Side-chain changes in a minibinder for a Chitinophagaceae outer membrane barrel

The target is an outer membrane beta-barrel domain-containing protein from Chitinophagaceae, and the sequence shown may be one domain of it. The binding site spans largely hydrophobic strands and the more polar loops beside them. The binder is an 83-residue helical miniprotein. All structures here are computer models, and every effect on binding is predicted by scoring them rather than measured.

Target sequence: MRSRLLIFFLIPLFSLTAAAQQDTRMYRNAVGGRIEFGFGSWVGVSWKHLYTRHHATEVAVLFGNLTRVYDLAYHFNGNFPHSPNLQWVLGVGAAYATYKYFDTPEDFFLRPIIGIDARLKGTAINMGFDWRPLLHVSGEAASTRTRFSVPIRLAF

Starting binder: DLLRRFARFFQSFFADEPFPPDEAYRLEILFQGNPADARRARRRKRPSPAGRERRARRARRRQRAAAELALRVFFLFLEIVLA

The two are predicted to dock like this:
């Protein structure tokens, strides 16, 4: 009984220690819109969460004309000298494309990500620009490298 | 200068992306969601040779336009962020 109580006490204590660390993240969460353009366009909503200054996950739902895309990514956010509100991004993600109007097999893609992530100085506005090609893995689509993404989000 | 060299490389890299006619057709389904193209893809019907070539030409034009747009958007983003 005493050892189990000690474990329960240590879990909250570890959480308090982690909370005392300086938060250097540009934001904890950013939720807003994201457009993709290139060969065709997708528009949708995106949520990016920074676990630390450097490690992030993004989830998004994007819409084409008759296409819905579920997008999940890991981002590494790196620093620029003397620029606390600007980070470079290297990432990897996956996209799952579905088609509303007809019985067509879904398409699955892997996505390398290279870009820039920023929080506008003195605001809660998060903006970015990235290149994230579509590498076709399964289904009936194809790969394309001409894909660019612009998120505009509210950071909190 | 270095900026001009980057812009030329960027446009060449994306504007010259090869689009075989069959892949251009499949990408049009992904992005446009045209029901007629989707029905043909489901039935595994091939577009005509002339139809494939028209789609490939459209794909190249879209690709070039997207590369130009990407550069304009990137520099606008930098102006906003670095202001």
């Amino acid at each position: 009984m005493r050892s189990r109580l000690l474990i329960f006490f240590l879990i909250p204590l570890f959480s308090l220690t982690a909370a005392a660390q300086q938060d250097t993240r540009m934001y904890r969460n950013a939720v807003g819109g994201r457009i993709e353009f290139g060969f065709g366009s997708w528009v949708g909503v995106s949520w990016k969460h920074l676990y630390t200054r450097h490690h992030a996950t993004e989830v998004a739902v994007l819409f084409g004309n008759l296409t819905r895309v579920y997008d999940l990514a890991y981002h590494f956010n790196g620093n620029f000298p003397h620029s606390p509100n600007l980070q470079w991004v290297l990432g990897v993600g996956a996209a799952y494309a579905t088609y509303k109007y007809f019985d067509t097999p879904e398409d699955f893609f892997l996505r390398p990500i290279i870009g820039i992530d920023a929080r506008l100085k003195g605001t809660a506005i998060n903006m970015g620009f990235d290149w994230r090609p579509l590498l076709h893995v399964s289904g009936e689509a194809a790969s394309t490298r001409t894909r660019f993404s612009v998120p505009i989000r509210l950071a909190f | 200068d270095l900026l001009r060299r980057f812009a030329r490389f960027f446009q060449s890299f994306f504007a010259d992306e090869p689009f075989p006619p069959d892949e251009a057709y499949r990408l049009e389904i992904l992005f446009q969601g045209n029901p007629a193209d989707a029905r043909r893809a489901r039935r595994r019907k091939r577009p005509s040779p002339a139809g494939r070539e028209r789609r490939a030409r459209r794909a190249r034009r879209r690709q070039r336009a997207a590369a130009e747009l990407a550069l304009r958007v990137f520099f606008l983003f930098l102006e906003i962020v670095l202001a």

The binder's first and fourth helices lie against the strands, while its second and third meet the loop region. Each candidate is built from the reference, the best design so far, and compared with it. Substituted residues always belong to the binder, and the residues they touch belong to the target.

Candidate 1 is F10→L + F31→W + A66→L. In the starting design, F10 rests on target F148, A66 on G38, and F31 among F39, G40, W42, L134, T144 and R147. Binding is predicted to weaken greatly. No reliable pose emerges, so crowding by the larger side chains at 31 and 66 is only a guess.

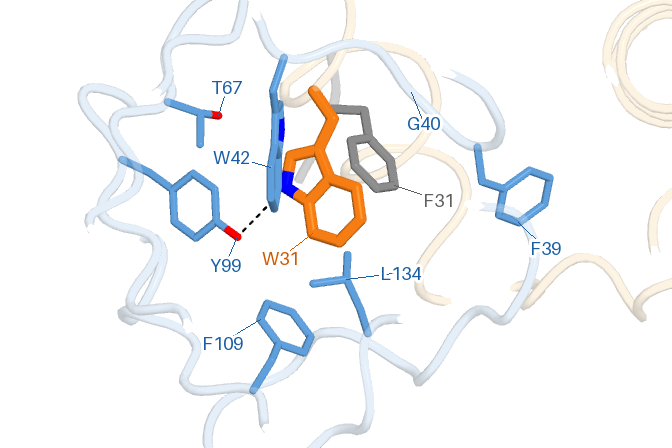
F31→W is shown near target F39, W42 and L134, with the old side chain gray, the new one orange and target residues blue. Dashes in these pictures mark polar contacts in a single prediction; the discussion ignores those that don't recur across predictions.

Candidate 2 combines E17→V + F31→Y + L69→M. Loop residue E17 hydrogen-bonds to target T144, T146 and the R145 backbone, F31 sits by F39 and W42, and L69 touches F37. The modelled interface deteriorates. M69 keeps its partner, but V17 has none, and Y31 leaves W42 while bonding to the A142 backbone. Valine cannot replace glutamate's hydrogen bonds, which probably contributes.

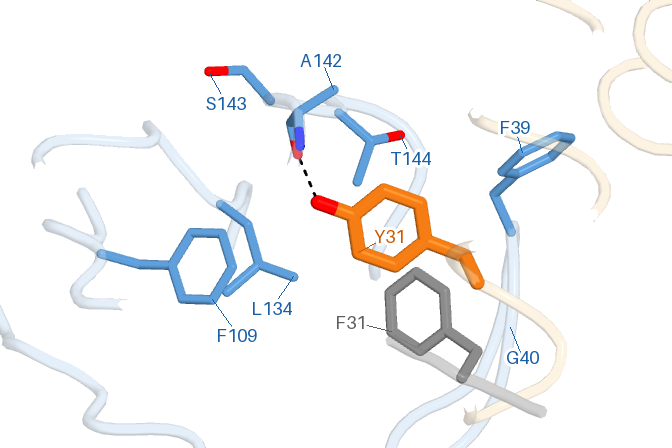
F31→Y is shown with target F39, L134, A142 and T144.

Candidate 3, E23→Y + F31→D + F74→W, alters F31 along with E23, which touches target A142, and F74, which lies on I116 and F129. It is far inferior by the score. Y23 retains A142, W74 loses I116, and D31 merely grazes its surroundings. A small charged group is probably a poor filler for this aromatic pocket.

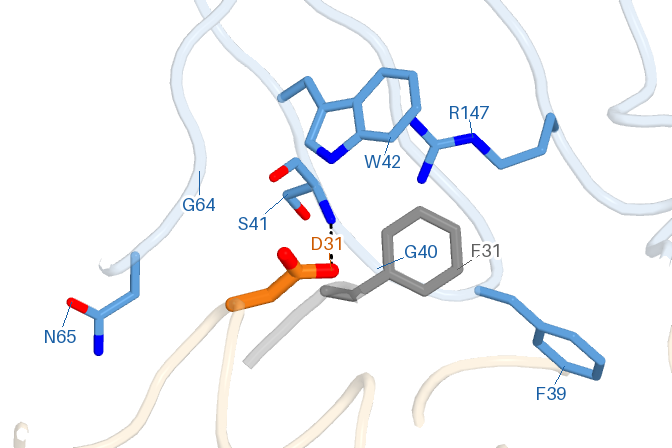
F31→D is shown with target F39, G40, S41 and N65.

Candidate 4 carries E23→R + A41→L + A70→S. E23 meets target A142, A41 has no steady partner, and A70 in the fourth helix sits against F37 and F148. Predicted affinity is essentially unchanged. R23 bonds to the S143 backbone, L41 stays free, and S70 keeps alanine's partners, suggesting that a small polar group fits there.

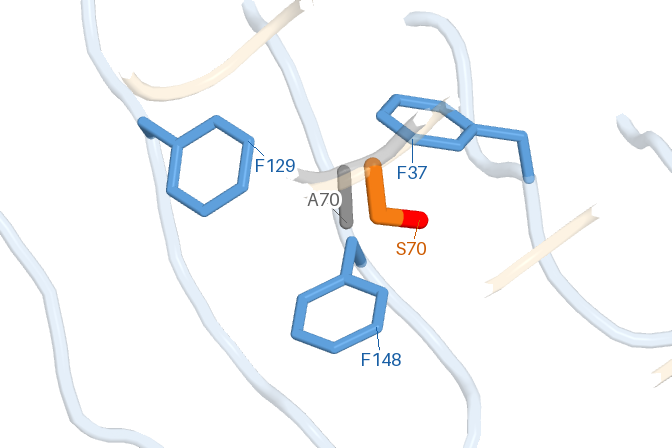
A70→S is shown with target F37, F129 and F148.

Candidate 5 is E28→K + L30→F + Q63→M. E28 touches target F39 and Q63 touches T146, while L30 packs against W42, Y99 and F109 and makes a backbone hydrogen bond to T67. The score is about level. F30 shifts to Y99, T104, E140 and A141, and M63 adds F39 as K28 withdraws from it. Gains and losses may cancel.

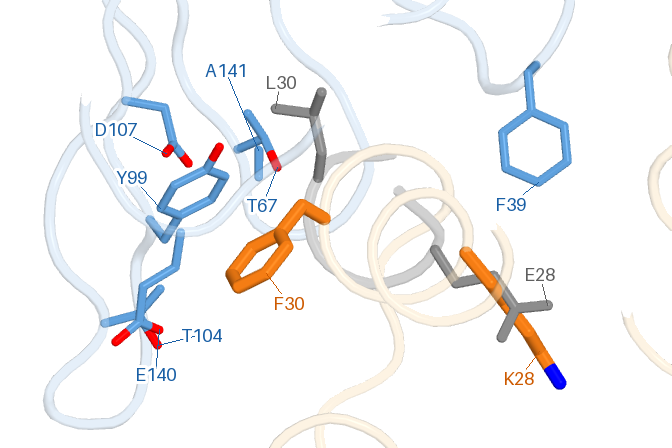
L30→F and E28→K are shown with target F39, Y99, T104 and E140.

In candidate 6, F14→Y + E28→T + Q32→N, F14 starts against target W131, R145, T146 and F148, E28 against F39, and Q32 backbone-bonded to N65. The set is expected to reduce affinity sharply. Burying tyrosine's hydroxyl could be costly, but without a dependable pose the cause stays open.

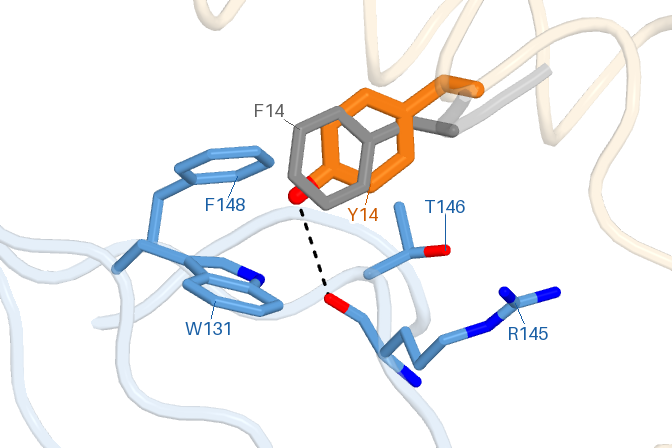
F14→Y is shown with target W131, R145, T146 and F148.

Candidate 7 makes R26→I + A38→N + A70→L. R26 bonds to the target's E140 backbone and touches A141, A38 touches F102, and A70 faces F37 and F148. The modelled interface deteriorates severely, leaving no trustworthy pose. Isoleucine cannot make arginine's side-chain hydrogen bonds, and leucine may be too large at 70.

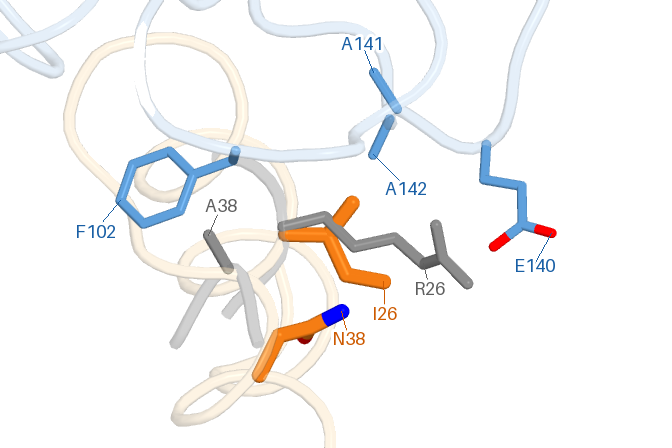
R26→I and A38→N are shown with target F102, E140 and A141.

Candidate 8 is E17→F + P18→L + A66→S. E17 bonds along target T144 to T146, P18 brushes R145, and A66 lies on G38. Much weaker binding is predicted. L18 reaches F148, but F17 only skims R145, S66 leaves G38, and binder F10 and F13 lose F148 and W131 respectively. Losing the glutamate may unseat the first helix.

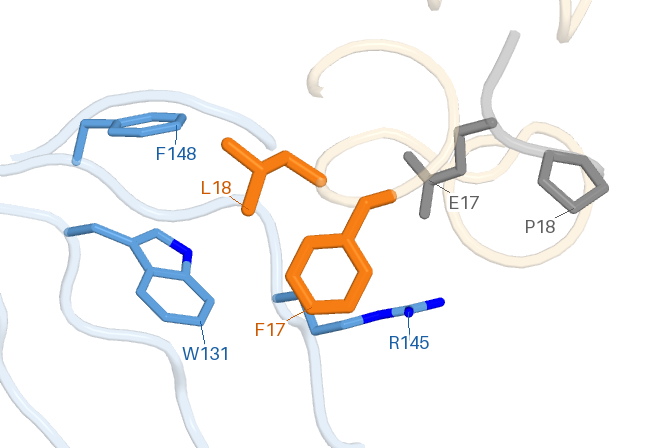
E17→F and P18→L are shown with target W131, R145 and F148, the old binder overlaid on the new pose.

Candidate 9, R44→E + A70→E + V73→M, changes a salt-bridge partner of target E140 and the residues facing F37 with F148 and F37 with F129. By the score it is greatly inferior, and its pose is unresolved. Repulsion from E140 and a charge pressed against phenylalanines are both plausible causes.

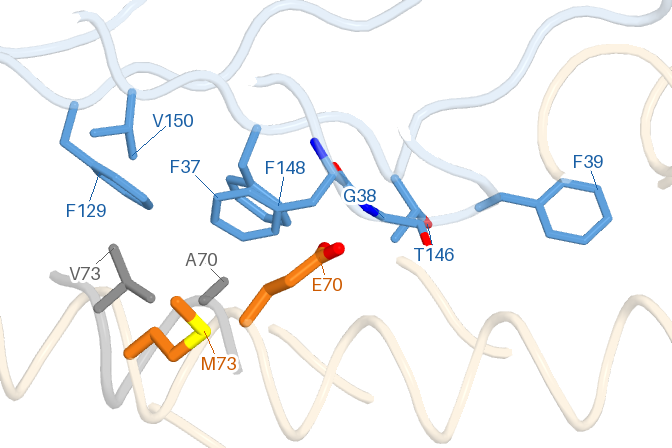
A70→E and V73→M are shown with target F37, F129 and F148.

Candidate 10 is L30→F + Q32→D + P35→E. L30 lies against target W42, Y99 and F109, Q32 bonds to N65 through the backbone, and P35 touches L66 and Y101. These substitutions are expected to enhance affinity, and this becomes the reference. F30 keeps leucine's packing partners and also packs against T67, A97, D107 and A141. D32 preserves the N65 bond, and E35 gains a backbone bond to Y101. The ring seems to fill the site better, but it sat differently in candidate 5 without benefit, so its companions may matter.

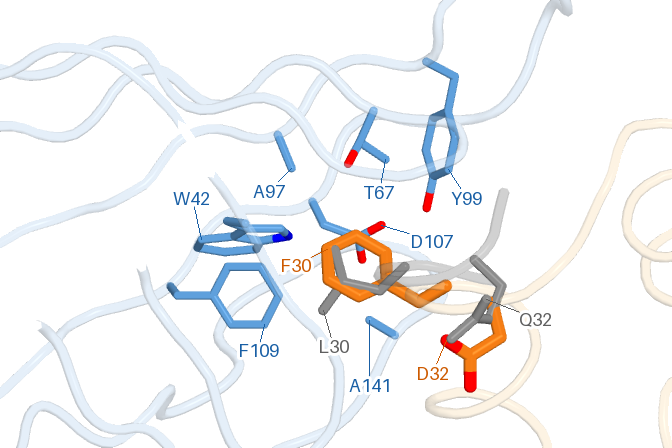
L30→F and Q32→D are shown with target W42, T67, Y99 and F109.

Candidate 11 adds R62→Q + A65→E + A70→G to this new reference, where R62 touches target F39, A65 is free, and A70 meets F37 and F148. Binding is predicted to weaken. Q62 keeps F39 and E65 stays free, but G70 makes only faint contact, and binder F30 loses T67 and D107. Looser packing may contribute.

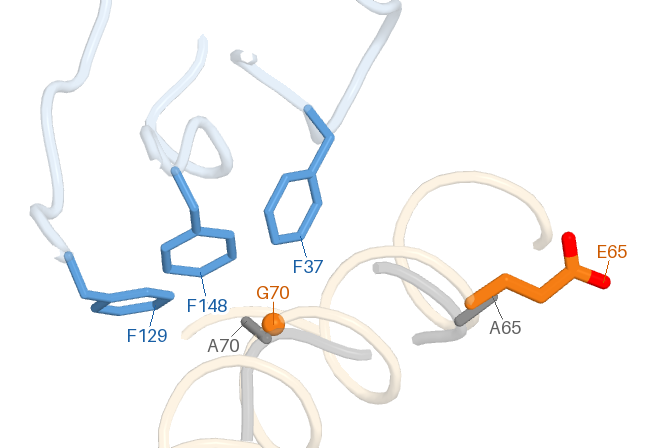
A70→G and A65→E are shown with target F37, F129 and F148.

Candidate 12 is F13→Y + R62→Y + F77→M. F13 lies on target W131 and R145, R62 on F39, and F77 across I116, M127, G128 and F129. It proves inferior by the score. Y13 loses W131, Y62 leaves F39, and M77 keeps only M127 and G128. Methionine probably covers the strands less well than a flat ring.

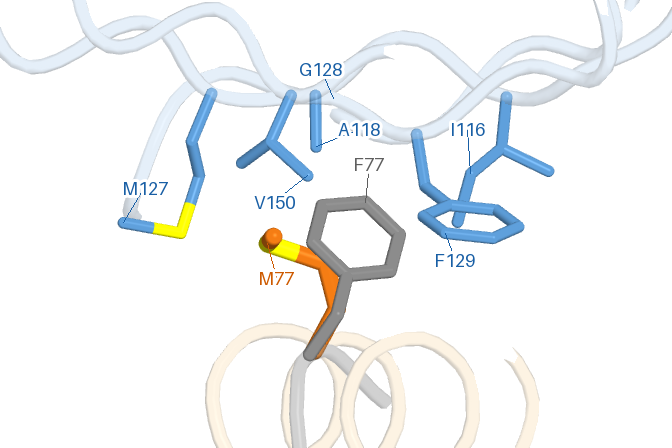
F77→M is shown with target I116, M127, G128 and F129.

Candidate 13, F10→M + E23→S + E28→Q, replaces residues touching target F148, A142 and F39 respectively. Lower affinity is expected. M10 finds no steady partner, S23 and Q28 only brush theirs, and binder F30 loses W42, T67 and A97. Several modest packing losses may add up.

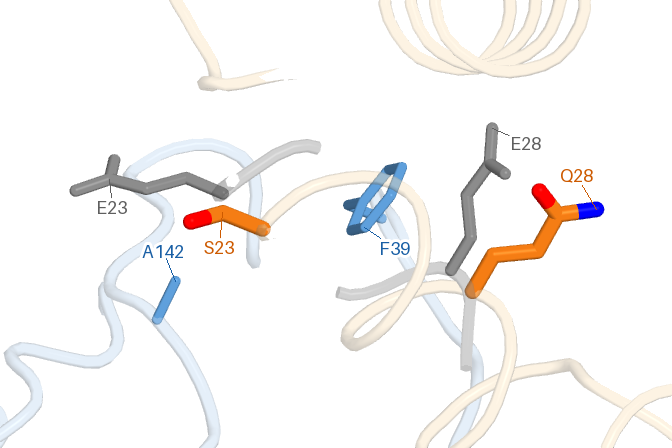
E23→S and E28→Q are shown with target F39 and A142.

Candidate 14 is F19→W + E23→V + V81→Q, at positions touching target F39, A142 and A118 respectively. The modelled interface deteriorates markedly. W19 adds T144, V23 nearly loses A142, Q81 moves to L86, and binder F30 again leaves W42. A polar amide may suit the hydrophobic strands poorly, though the contacts hardly explain so large a drop.

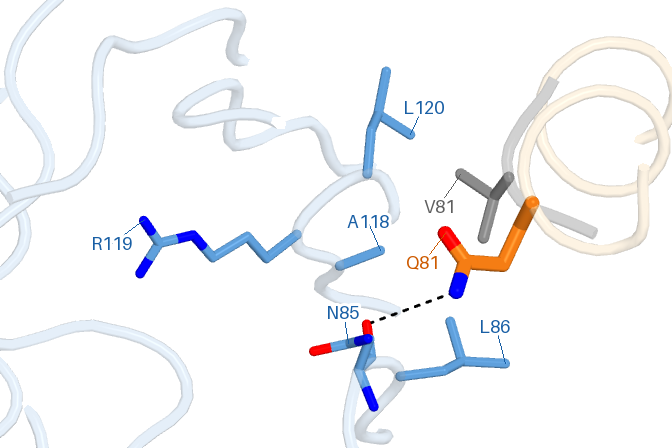
V81→Q is shown with target L86, A118 and L120.

Candidate 15 brings P18→K + A70→G + F74→L. P18 brushes target R145, A70 meets F37 and F148, and F74 covers I116 and F129. Binding is predicted to strengthen, and the reference now includes all three. K18 is free, G70 makes only light contact, and L74 keeps just F129. Elsewhere, binder E17 gains a bond to the T146 backbone, F19 reaches T144 and V81 reaches L86. Smaller side chains may let the helix settle, but glycine also appeared in candidate 11, so it cannot be credited alone.

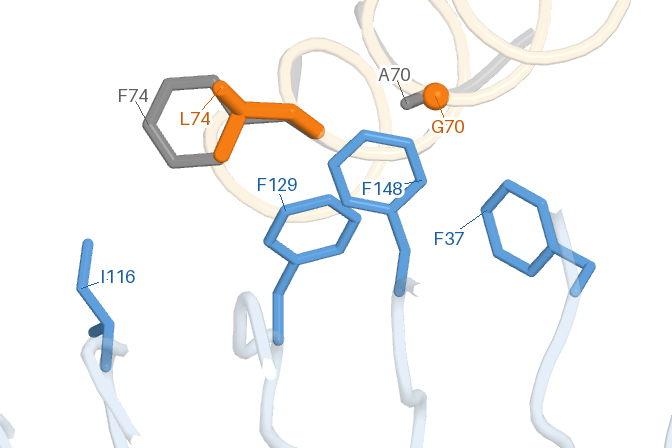
A70→G and F74→L are shown with target F37, I116, F129 and F148.

Candidate 16 is R4→E + F31→L + A83→Q. R4 and A83 have no steady partners, while F31 now contacts target F39, G40, W42 and R147. The result is inferior by the score. E4 stays free and Q83 grazes K121. L31 holds only W42 and L134, and binder F30 loses W42, T67 and A97. With the other changes so peripheral, the missing ring is the likeliest cause.

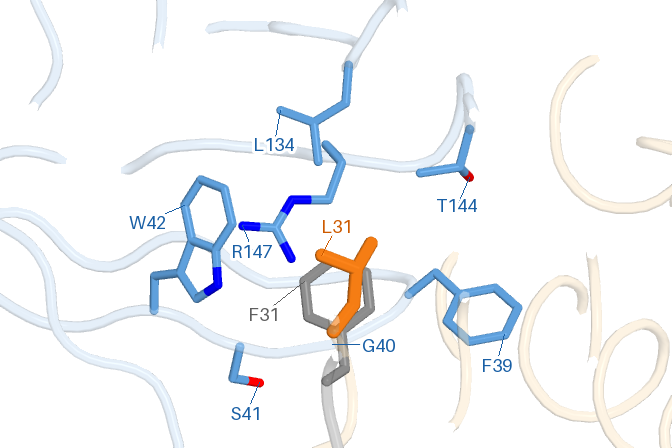
F31→L is shown with target F39, G40, W42 and L134.

Candidate 17, F9→A + F31→L + R62→Q, changes F31 alongside F9, which has no steady partner, and R62, which touches target F39. Reduced affinity is expected. A9 remains free, Q62 nearly loses F39, and L31 and binder F30 shift as before. Leucine seems unable to span the pocket.

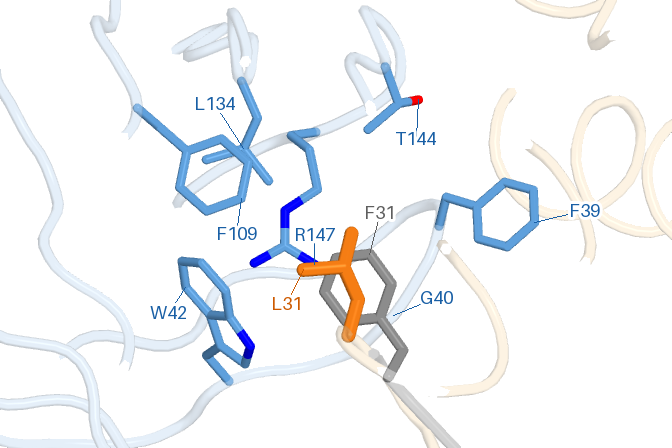
F31→L is shown with target F39, W42, L134 and R147.

Candidate 18 is F31→L + A65→E + V73→T. Besides F31 in its pocket, it changes the free A65 and also V73, which lies on target F37 and F129. The modelled interface deteriorates. E65 stays free and T73 keeps valine's partners, while L31 again gives up F39, G40 and R147. The same result with different companions points to position 31, although no candidate changes it alone.

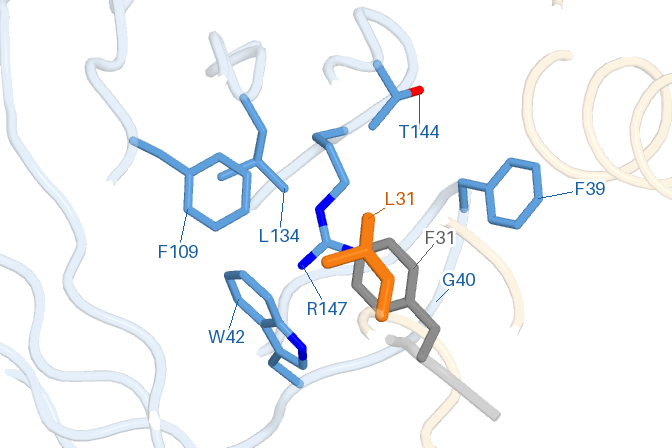
F31→L is shown with target F39, G40, W42 and R147.

The best design overall is candidate 15, which carries P18→K + L30→F + Q32→D + P35→E + A70→G + F74→L. It is superior to the start by the score, and its interface is modelled with confidence.

Final binder: DLLRRFARFFQSFFADEKFPPDEAYRLEIFFDGNEADARRARRRKRPSPAGRERRARRARRRQRAAAELGLRVLFLFLEIVLA

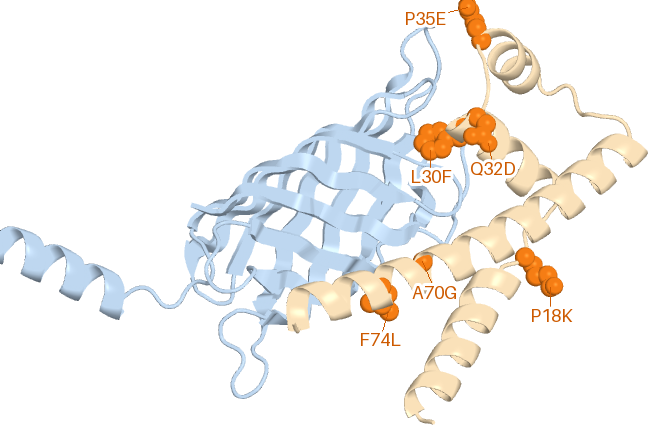
The whole final complex is shown with the target pale blue, the binder pale orange and side chains that differ from the start as orange spheres.

For this target, the predictions favor phenylalanine at binder position 31, against target F39 and W42; every candidate with tryptophan, tyrosine, aspartate or leucine there fares worse. Phenylalanine at 30, together with D32 and E35, suits the neighbouring surface. The models also favor keeping E17 to hydrogen-bond with target T144 to T146, and F10, F13 and F14 to cover W131 and F148. Along the strands, they favor a hydrophobic fourth-helix face of V73, L74, F77, I80 and V81, with small residues at 66 and 70.

The changes to avoid appear to be bulk or charge at 70, a nonpolar residue at 17, and removal of the rings at 10, 31 and 77. Because substitutions always come in groups, these preferences remain inferences, with the strongest support at position 31.